A nanobody against 8-oxo-dGTP diphosphatase

The starting design is a nanobody that sits against 8-oxo-dGTP diphosphatase from Thermodesulfobacteriota, spanning several strands, the last helix and the tail that follows it. All structures and changes in binding described here come from computation on predicted interfaces, not from measurement.

Target sequence: MKRFPVVAALITRGGKVFLARRPEGKLRGGLWEFPGGKLEEGEEPREALARELEEELGIKAKVGELLAEVEHDYPDVSIRLLCYACEILEGEPQPLEGQELGWFSPAEVDKLELAPADRLLWQRLRRAFPLQS

Starting nanobody: QVQLQESGGGLVQAGGSLRLSCTTSGLTNNSYIVSWFRQAPGEEREFVGAILLILETTDYADSVKGRFTISRDNAKNTFYLQMNSLKTEDTAVYYCAARRAFPLDERGRYPYWGQGTQVTVSS

In silico complex, binder last:
């Protein structure tokens, strides 16, 4: 099964992580995700992420380095989730696609119902703890 | 190239406070861990605390937890170790160090170190 590349943003502010919850009634509705989406034809991953953040949230963002990559097989699709560090340059996130938005401490994210691939991603990012060893 | 320089060490009375600084260059993104270590004469270097920049999360050795706090001034490329309620056993040379946080396979190795600053806590 071939995996589609999907880009996602780690946006942080004051030690909190930005996440969005899919609207009820959508595929995987009610689950929290890092904002992002699929690449369009001919699009580079960082380009795609900047476009998705503008479309979904109405923000302009600086897309930085690739932090982590996870793979996940859903029954209907297999994805390769690429997480980039992102900084908001202009605007405040708005729920332009009907999503619920939130800023969460790492401890709060640990307790959220994340989409399966996003849970794997979060666990990967979290393994930077403990900071010594 | 990542470079680090500590400052702010000195002599302080037990129960007092001191703030150490770690001025950095070459940290071009937030994918780093910046840590403080200390070493007393005849002892092995020990972990004091660290900050993971991208998540702004901190971790501390049990011996300093609740007394020491790490913070960052991003505009000045400087990290601070605020040391409160100091004890004579906190006497040591304090080092700041940095490593990349990702990929995770490089855990535990710090390629970048400062020169150290002496902290002496008198009774």
């Amino acid at each position: 099964m071939k995996r589609f590349p999907v880009v996602a943003a780690l946006i942080t502010r004051g030690g909190k992580v930005f996440l969005a919850r899919r609207p009820e009634g959508k595929l995987r509705g009610g689950l929290w995700e890092f904002p992002g989406g699929k690449l369009e034809e001919g699009e580079e991953p960082r380009e795609a992420l900047a476009r998705e953040l503008e479309e979904e949230l109405g923000i302009k963002a600086k897309v930085g380095e690739l932090l982590a990559e996870v793979e996940h097989d859903y029954p209907d699709v297999s994805i390769r989730l690429l997480c980039y560090a992102c900084e908001i340059l202009e605007g405040e996130p708005q729920p332009l696609e009907g999503q619920e938005l939130g800023w969460f401490s790492p401890a709060e994210v640990d307790k959220l119902e994340l989409a399966p691939a996003d849970r794997l991603l979060w666990q990967r990012l979290r393994r930077a703890f403990p900071l010594q060893s | 190239q990542v470079q680090l320089q500590e400052s702010g060490g000195g002599l302080v009375q037990a129960g007092g406070s001191l703030r150490l600084s770690c001025t950095t260059s070459g940290l071009t993104n937030n994918s780093y861990i910046v840590s403080w270590f200390r070493q007393a004469p005849g002892e092995e270097r020990e972990f004091v605390g660290a900050i993971l920049l991208i998540l702004e999360t901190t971790d501390y050795a049990d011996s300093v937890k609740g007394r020491f706090t790490i913070s960052r001034d991003n505009a000045k490329n400087t990290f601070y170790l605020q040391m409160n309620s100091l004890k004579t056993e906190d006497t040591a040379v304090y080092y700041c160090a940095a490593r990349r946080a990702f990929p995770l396979d490089e855990r535990g190795r710090y390629p970048y170190w400062g020169q150290g600053t002496q902290v002496t806590v008198s009774s």

Residues are numbered sequentially along each chain, without an antibody scheme. In CDR2, I54 and L55 meet a hydrophobic patch around target L10, while L52, T57 and D59 lie along the target's helix end and tail. In CDR3, F102 and L104 rest against that helix. Binder R100 forms a salt bridge with target E65, which also accepts a hydrogen bond from S31 in CDR1.

The first step is T57→S in CDR2. Carrying it, the binder is predicted to be essentially unchanged in binding. Serine keeps the contact with target F129 and gives up target P106, so the threonine methyl seems to add little. The starting design remains the running best.

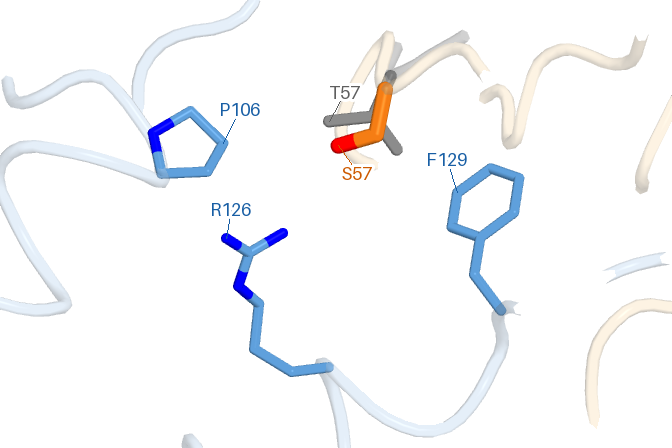
T57→S, with the old side chain in gray, the new one in orange, and target P106, R126 and F129 in blue. These views use one predicted model apiece and draw its polar contacts as dashes; the discussion ignores those that don't recur across predictions.

For L52→F in CDR2, the computed call is that binding is down. Leucine touches target A128 and L131, whereas phenylalanine meets A128, F129 and P130 in a shifted pose. Binder I33 and A50 lose target L131, and binder F47 loses target Q132. The larger ring probably displaces the tail, and leucine stays.

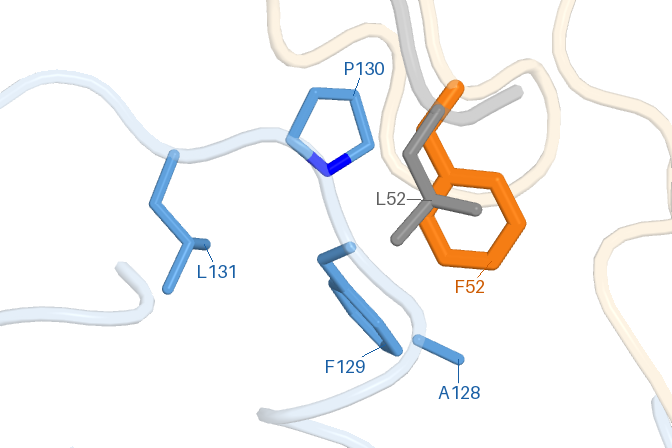
L52→F beside target A128, F129, P130 and L131.

After D59→I in CDR2, the binder is expected to hold the target far more loosely than the running best does. Aspartate lies against target F129 and L131, but the variant cannot be placed reliably, so its contacts are unknown. Hydrophobic neighbours evidently do not ensure that a branched, nonpolar replacement will suit.

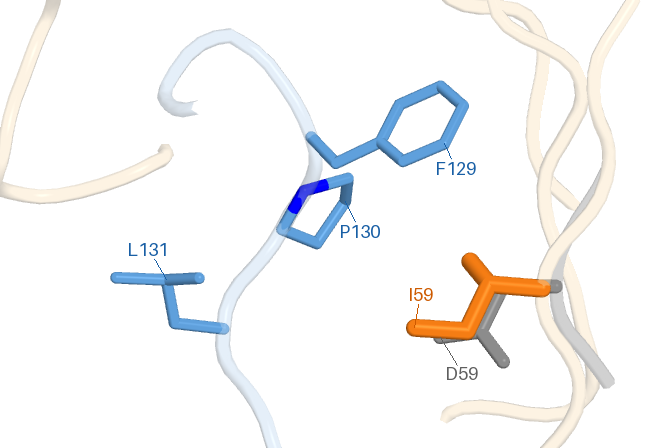
D59→I with target F129, P130 and L131.

In the S31→N variant, the modelled interaction is strengthened. This CDR1 residue keeps its hydrogen bond to target E65 and now also reaches target L67, plausibly because the amide side chain is longer. Elsewhere, binder D59 gains a hydrogen bond to the backbone of target L131, and binder L55 trades target W122 for F129. Binder I33 and T57 lose target L131 and P106, respectively. The variant becomes the running best.

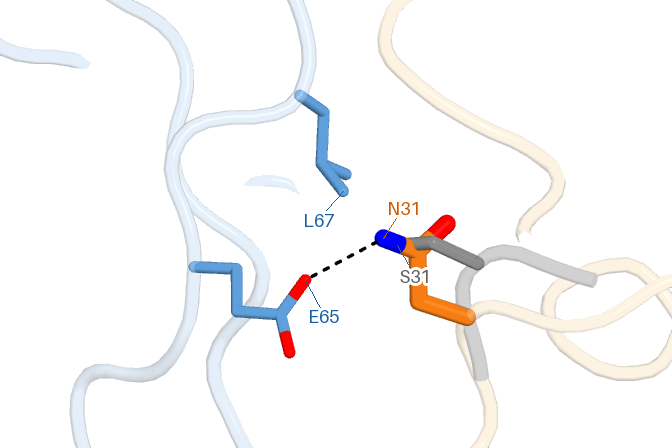
S31→N next to target E65 and L67.

Predicted affinity following I54→N in CDR2 turns out far lower. Isoleucine leans on target L10 while its backbone hydrogen-bonds to target T12, and with asparagine no dependable arrangement emerges. An amide is likely a poor substitute for hydrocarbon on this nonpolar surface.

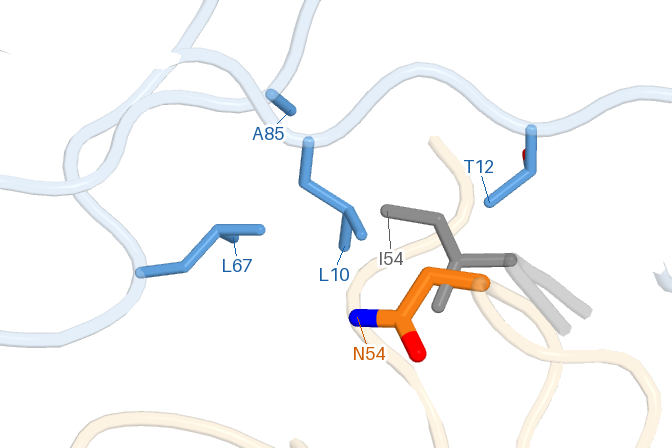
I54→N among target L10, T12, L67 and A85.

In this model, P103→Q in CDR3 appears to leave the binder worse at binding. Proline only grazes target L66 and L67, and glutamine makes no lasting contact. Although binder L55 regains target W122, binder E56 loses target G14 and G15, and binder L104 loses target R127. Proline may matter chiefly for shaping the loop.

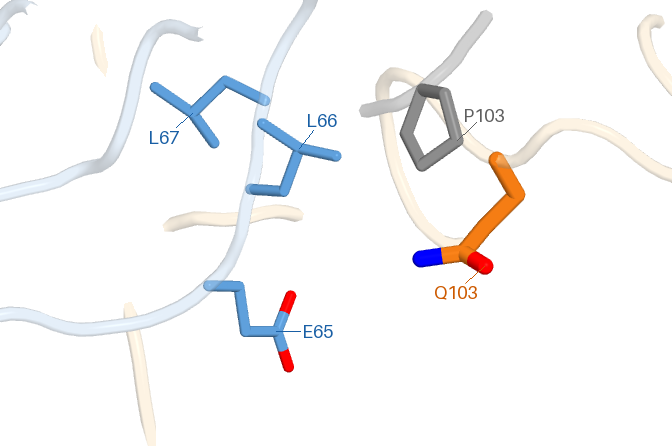
P103→Q near target E65, L66 and L67.

Carrying L55→K in CDR2, the binder is severely impaired in predicted binding. Leucine contacts target F129, while the lysine variant finds no convincing fit. A likely cause is the cost of stripping water from a charged group in hydrophobic surroundings.

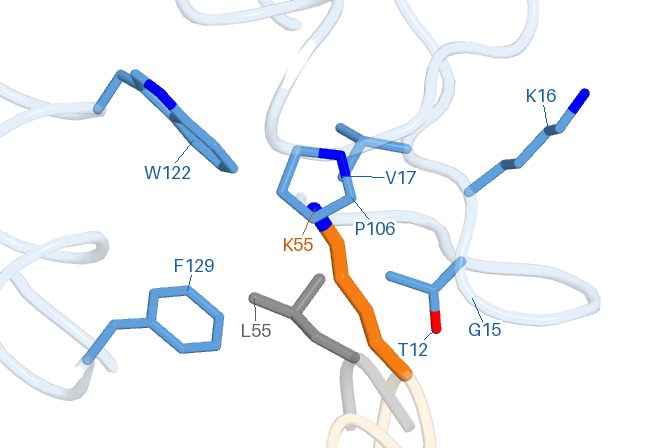
L55→K, with the variant laid onto the earlier design's pose, among target T12, V17, P106, W122 and F129.

The next step, R107→D in CDR3, leaves computed binding flat. Neither side chain engages the target steadily, which is consistent with a charge reversal mattering little. The mutation is not kept.

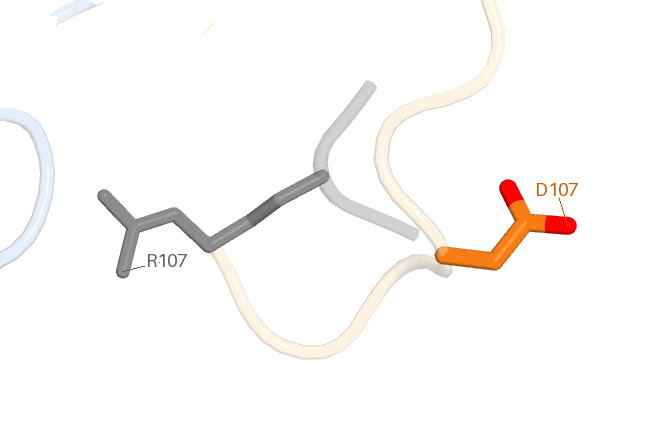
R107→D, with the old binder laid onto the new pose and no target residue close enough to draw.

After R107→G, the binder is expected to hold on about as tightly as the running best does. Glycine likewise has no lasting contact, suggesting that this side chain is dispensable for recognition. The running best still carries S31→N alone.

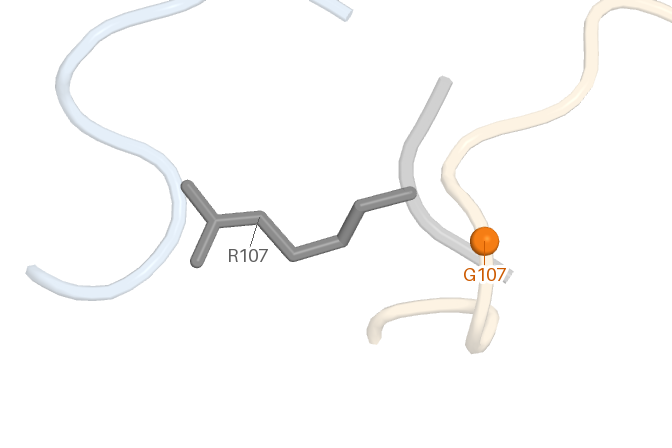
R107→G, with the old binder laid onto the new pose and no target residue within drawing range.

In the R100→L variant, the modelled interaction is weakened. The salt bridge from CDR3 to target E65 disappears, and leucine finds no partner in its place. Binder T57 regains target P106 and binder L55 loses target F129, but the missing charge pair is the simplest explanation.

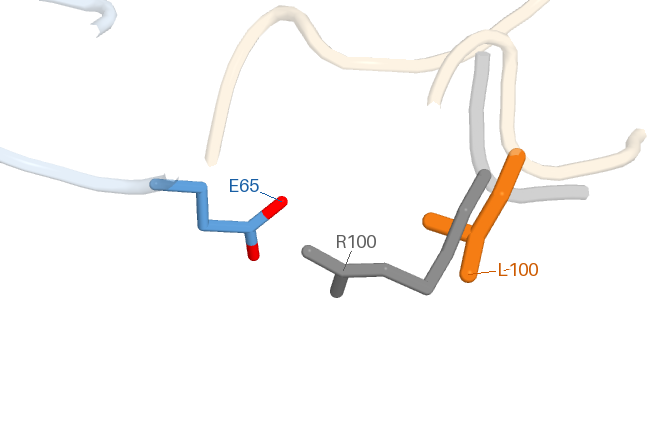
R100→L with target E65.

Predicted affinity following F102→M in CDR3 turns out lower. The ring spans target L67 on a strand and L125 and A128 on the helix, whereas methionine touches L67 and R124. The pose shifts, bringing new contacts for binder L55 and T57, but binder F47 and L52 lose tail contacts and I54 loses its hydrogen bond to target T12. A flexible chain probably seats the loop less well than a flat ring.

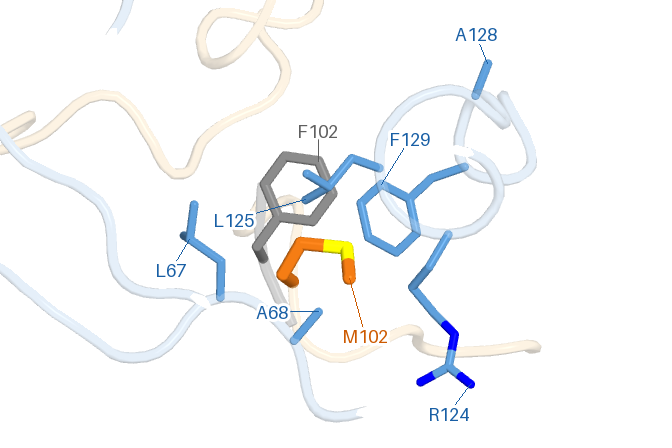
F102→M among target L67, R124, L125 and A128.

In this model, P103→A appears to make the nanobody a poorer binder. Alanine lacks proline's light touch on target L66 and L67. The adjacent binder L104 leaves target R127 and A128, though binder L52 picks up A128. Both replacements of P103 thus disturb L104, supporting the idea that proline positions its neighbour.

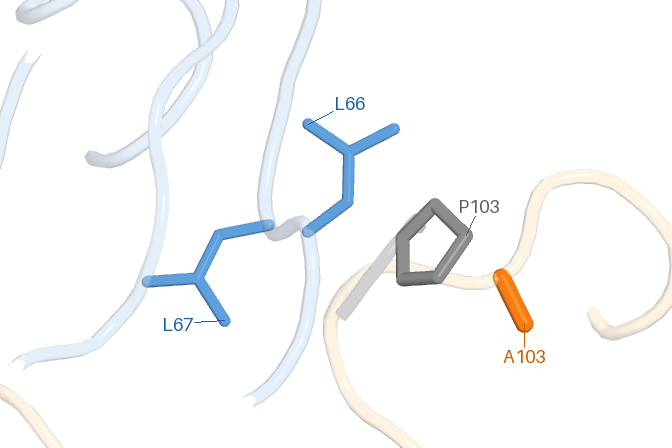
P103→A beside target L66 and L67.

Carrying F102→I, the binder is greatly impaired in predicted binding. Where phenylalanine bridges target L67, L125 and A128, isoleucine yields no trustworthy complex to inspect. Together with the methionine result, this suggests that hydrophobicity is insufficient without the ring's size and shape.

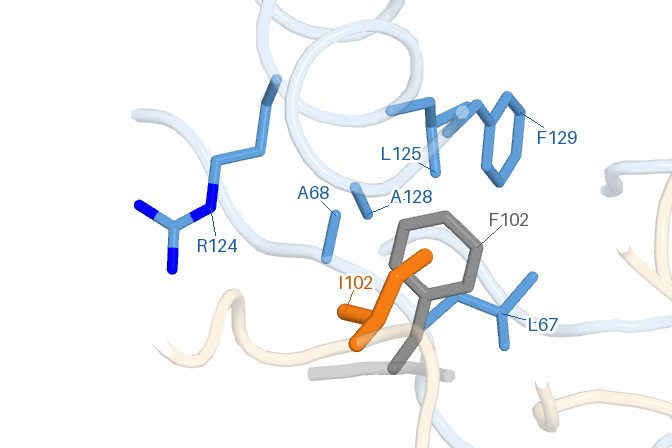
F102→I with target L67, L125, A128 and F129.

For L104→F in CDR3, the computed call is that binding is up. Phenylalanine meets the same target residues as leucine, R127 and A128, and binder L55 gains target P106. The contacts explain little here, though a broad ring may cover the arginine side chain and helix surface more fully. The mutation joins S31→N in the running best.

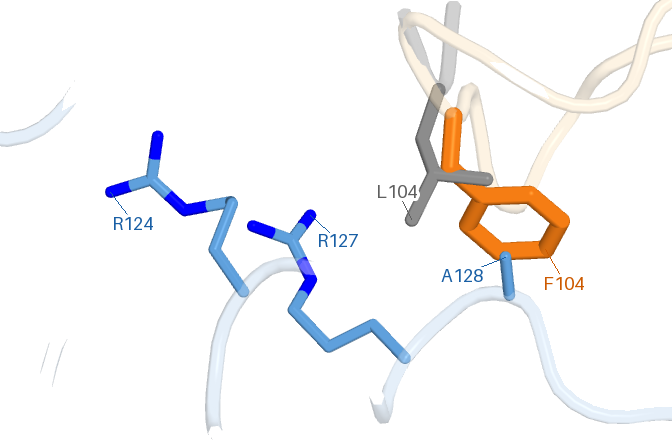
L104→F against target R124, R127 and A128.

After L55→F, the binder is expected to hold the target more tightly than the running best does. Leucine reaches only target P106 and F129. Phenylalanine keeps both and adds L10, T12, V17 and W122, apparently filling a largely hydrophobic pocket, which also fits the lysine result. Binder I33 and F47 gain target L131 and S133, respectively, while binder I54 moves from target L10 to L67 and binder D59 loses target P130. The mutation is carried forward.

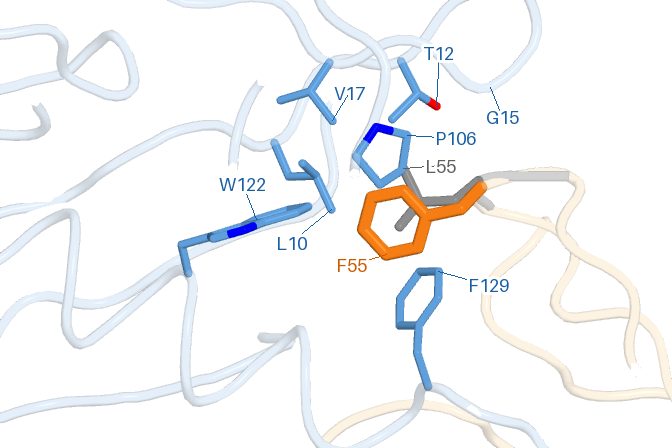
L55→F among target L10, T12, V17, P106, W122 and F129.

Predicted affinity following L52→Y turns out far lower. Leucine now lies against target F129 and L131, and tyrosine exchanges L131 for P130. Binder I33 loses target L131 and binder F47 loses target Q132 and S133, while binder E56 gains hydrogen bonds to the backbone of target G14 and G15. As with phenylalanine, a ring here seems to pry the tail away.

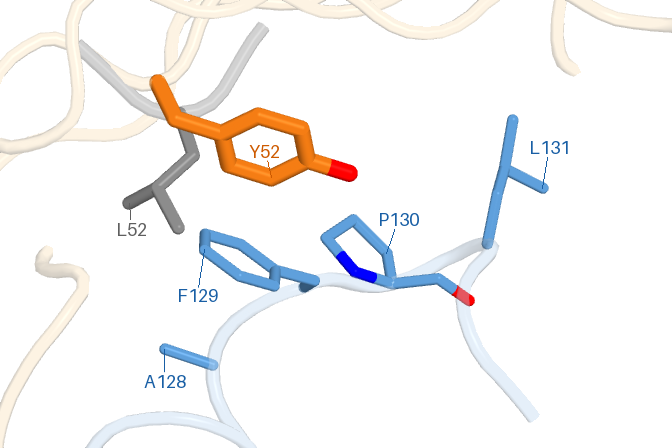
L52→Y beside target A128, F129, P130 and L131.

The best design overall combines S31→N, L55→F and L104→F. Its interface is modelled with confidence, and it is predicted to bind far better than the starting design.

Final nanobody: QVQLQESGGGLVQAGGSLRLSCTTSGLTNNNYIVSWFRQAPGEEREFVGAILLIFETTDYADSVKGRFTISRDNAKNTFYLQMNSLKTEDTAVYYCAARRAFPFDERGRYPYWGQGTQVTVSS

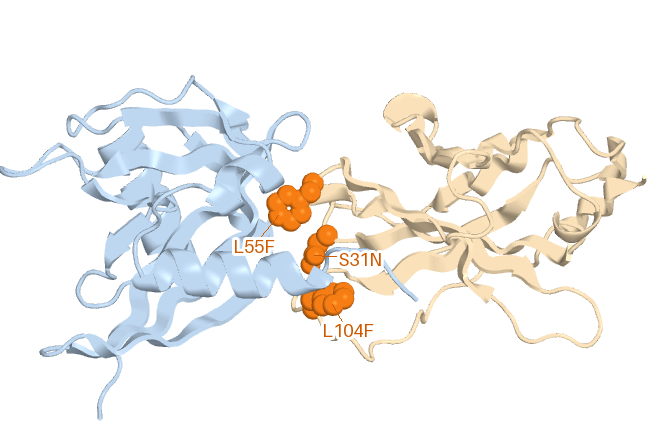
The final complex, with the target in pale blue, the binder in pale orange, and the side chains that differ from the start as orange spheres.

Against this target, the predictions favor aromatic rings at three binder positions: F55 in the pocket lined by target L10, V17, W122 and F129, F102 between target L67 and the last helix, and F104 over target R127 and A128. They favor polar partners for target E65, which in the final design receives a salt bridge from R100 and hydrogen bonds from N29 and N31. They also favor keeping the binder's nonpolar I54, its D59 hydrogen-bonded to the tail backbone, and its P103 as a probable brace for CDR3.

Binder position 52 does best with leucine, which leaves the target's tail against I33, A50 and F47. The changes to avoid are a ring at 52, a polar amide at 54, a positive charge at 55, isoleucine at 59, loss of the charge at 100, and loss of the ring at 102 or the proline at 103. Serine at 57, and aspartate or glycine at 107, make little predicted difference.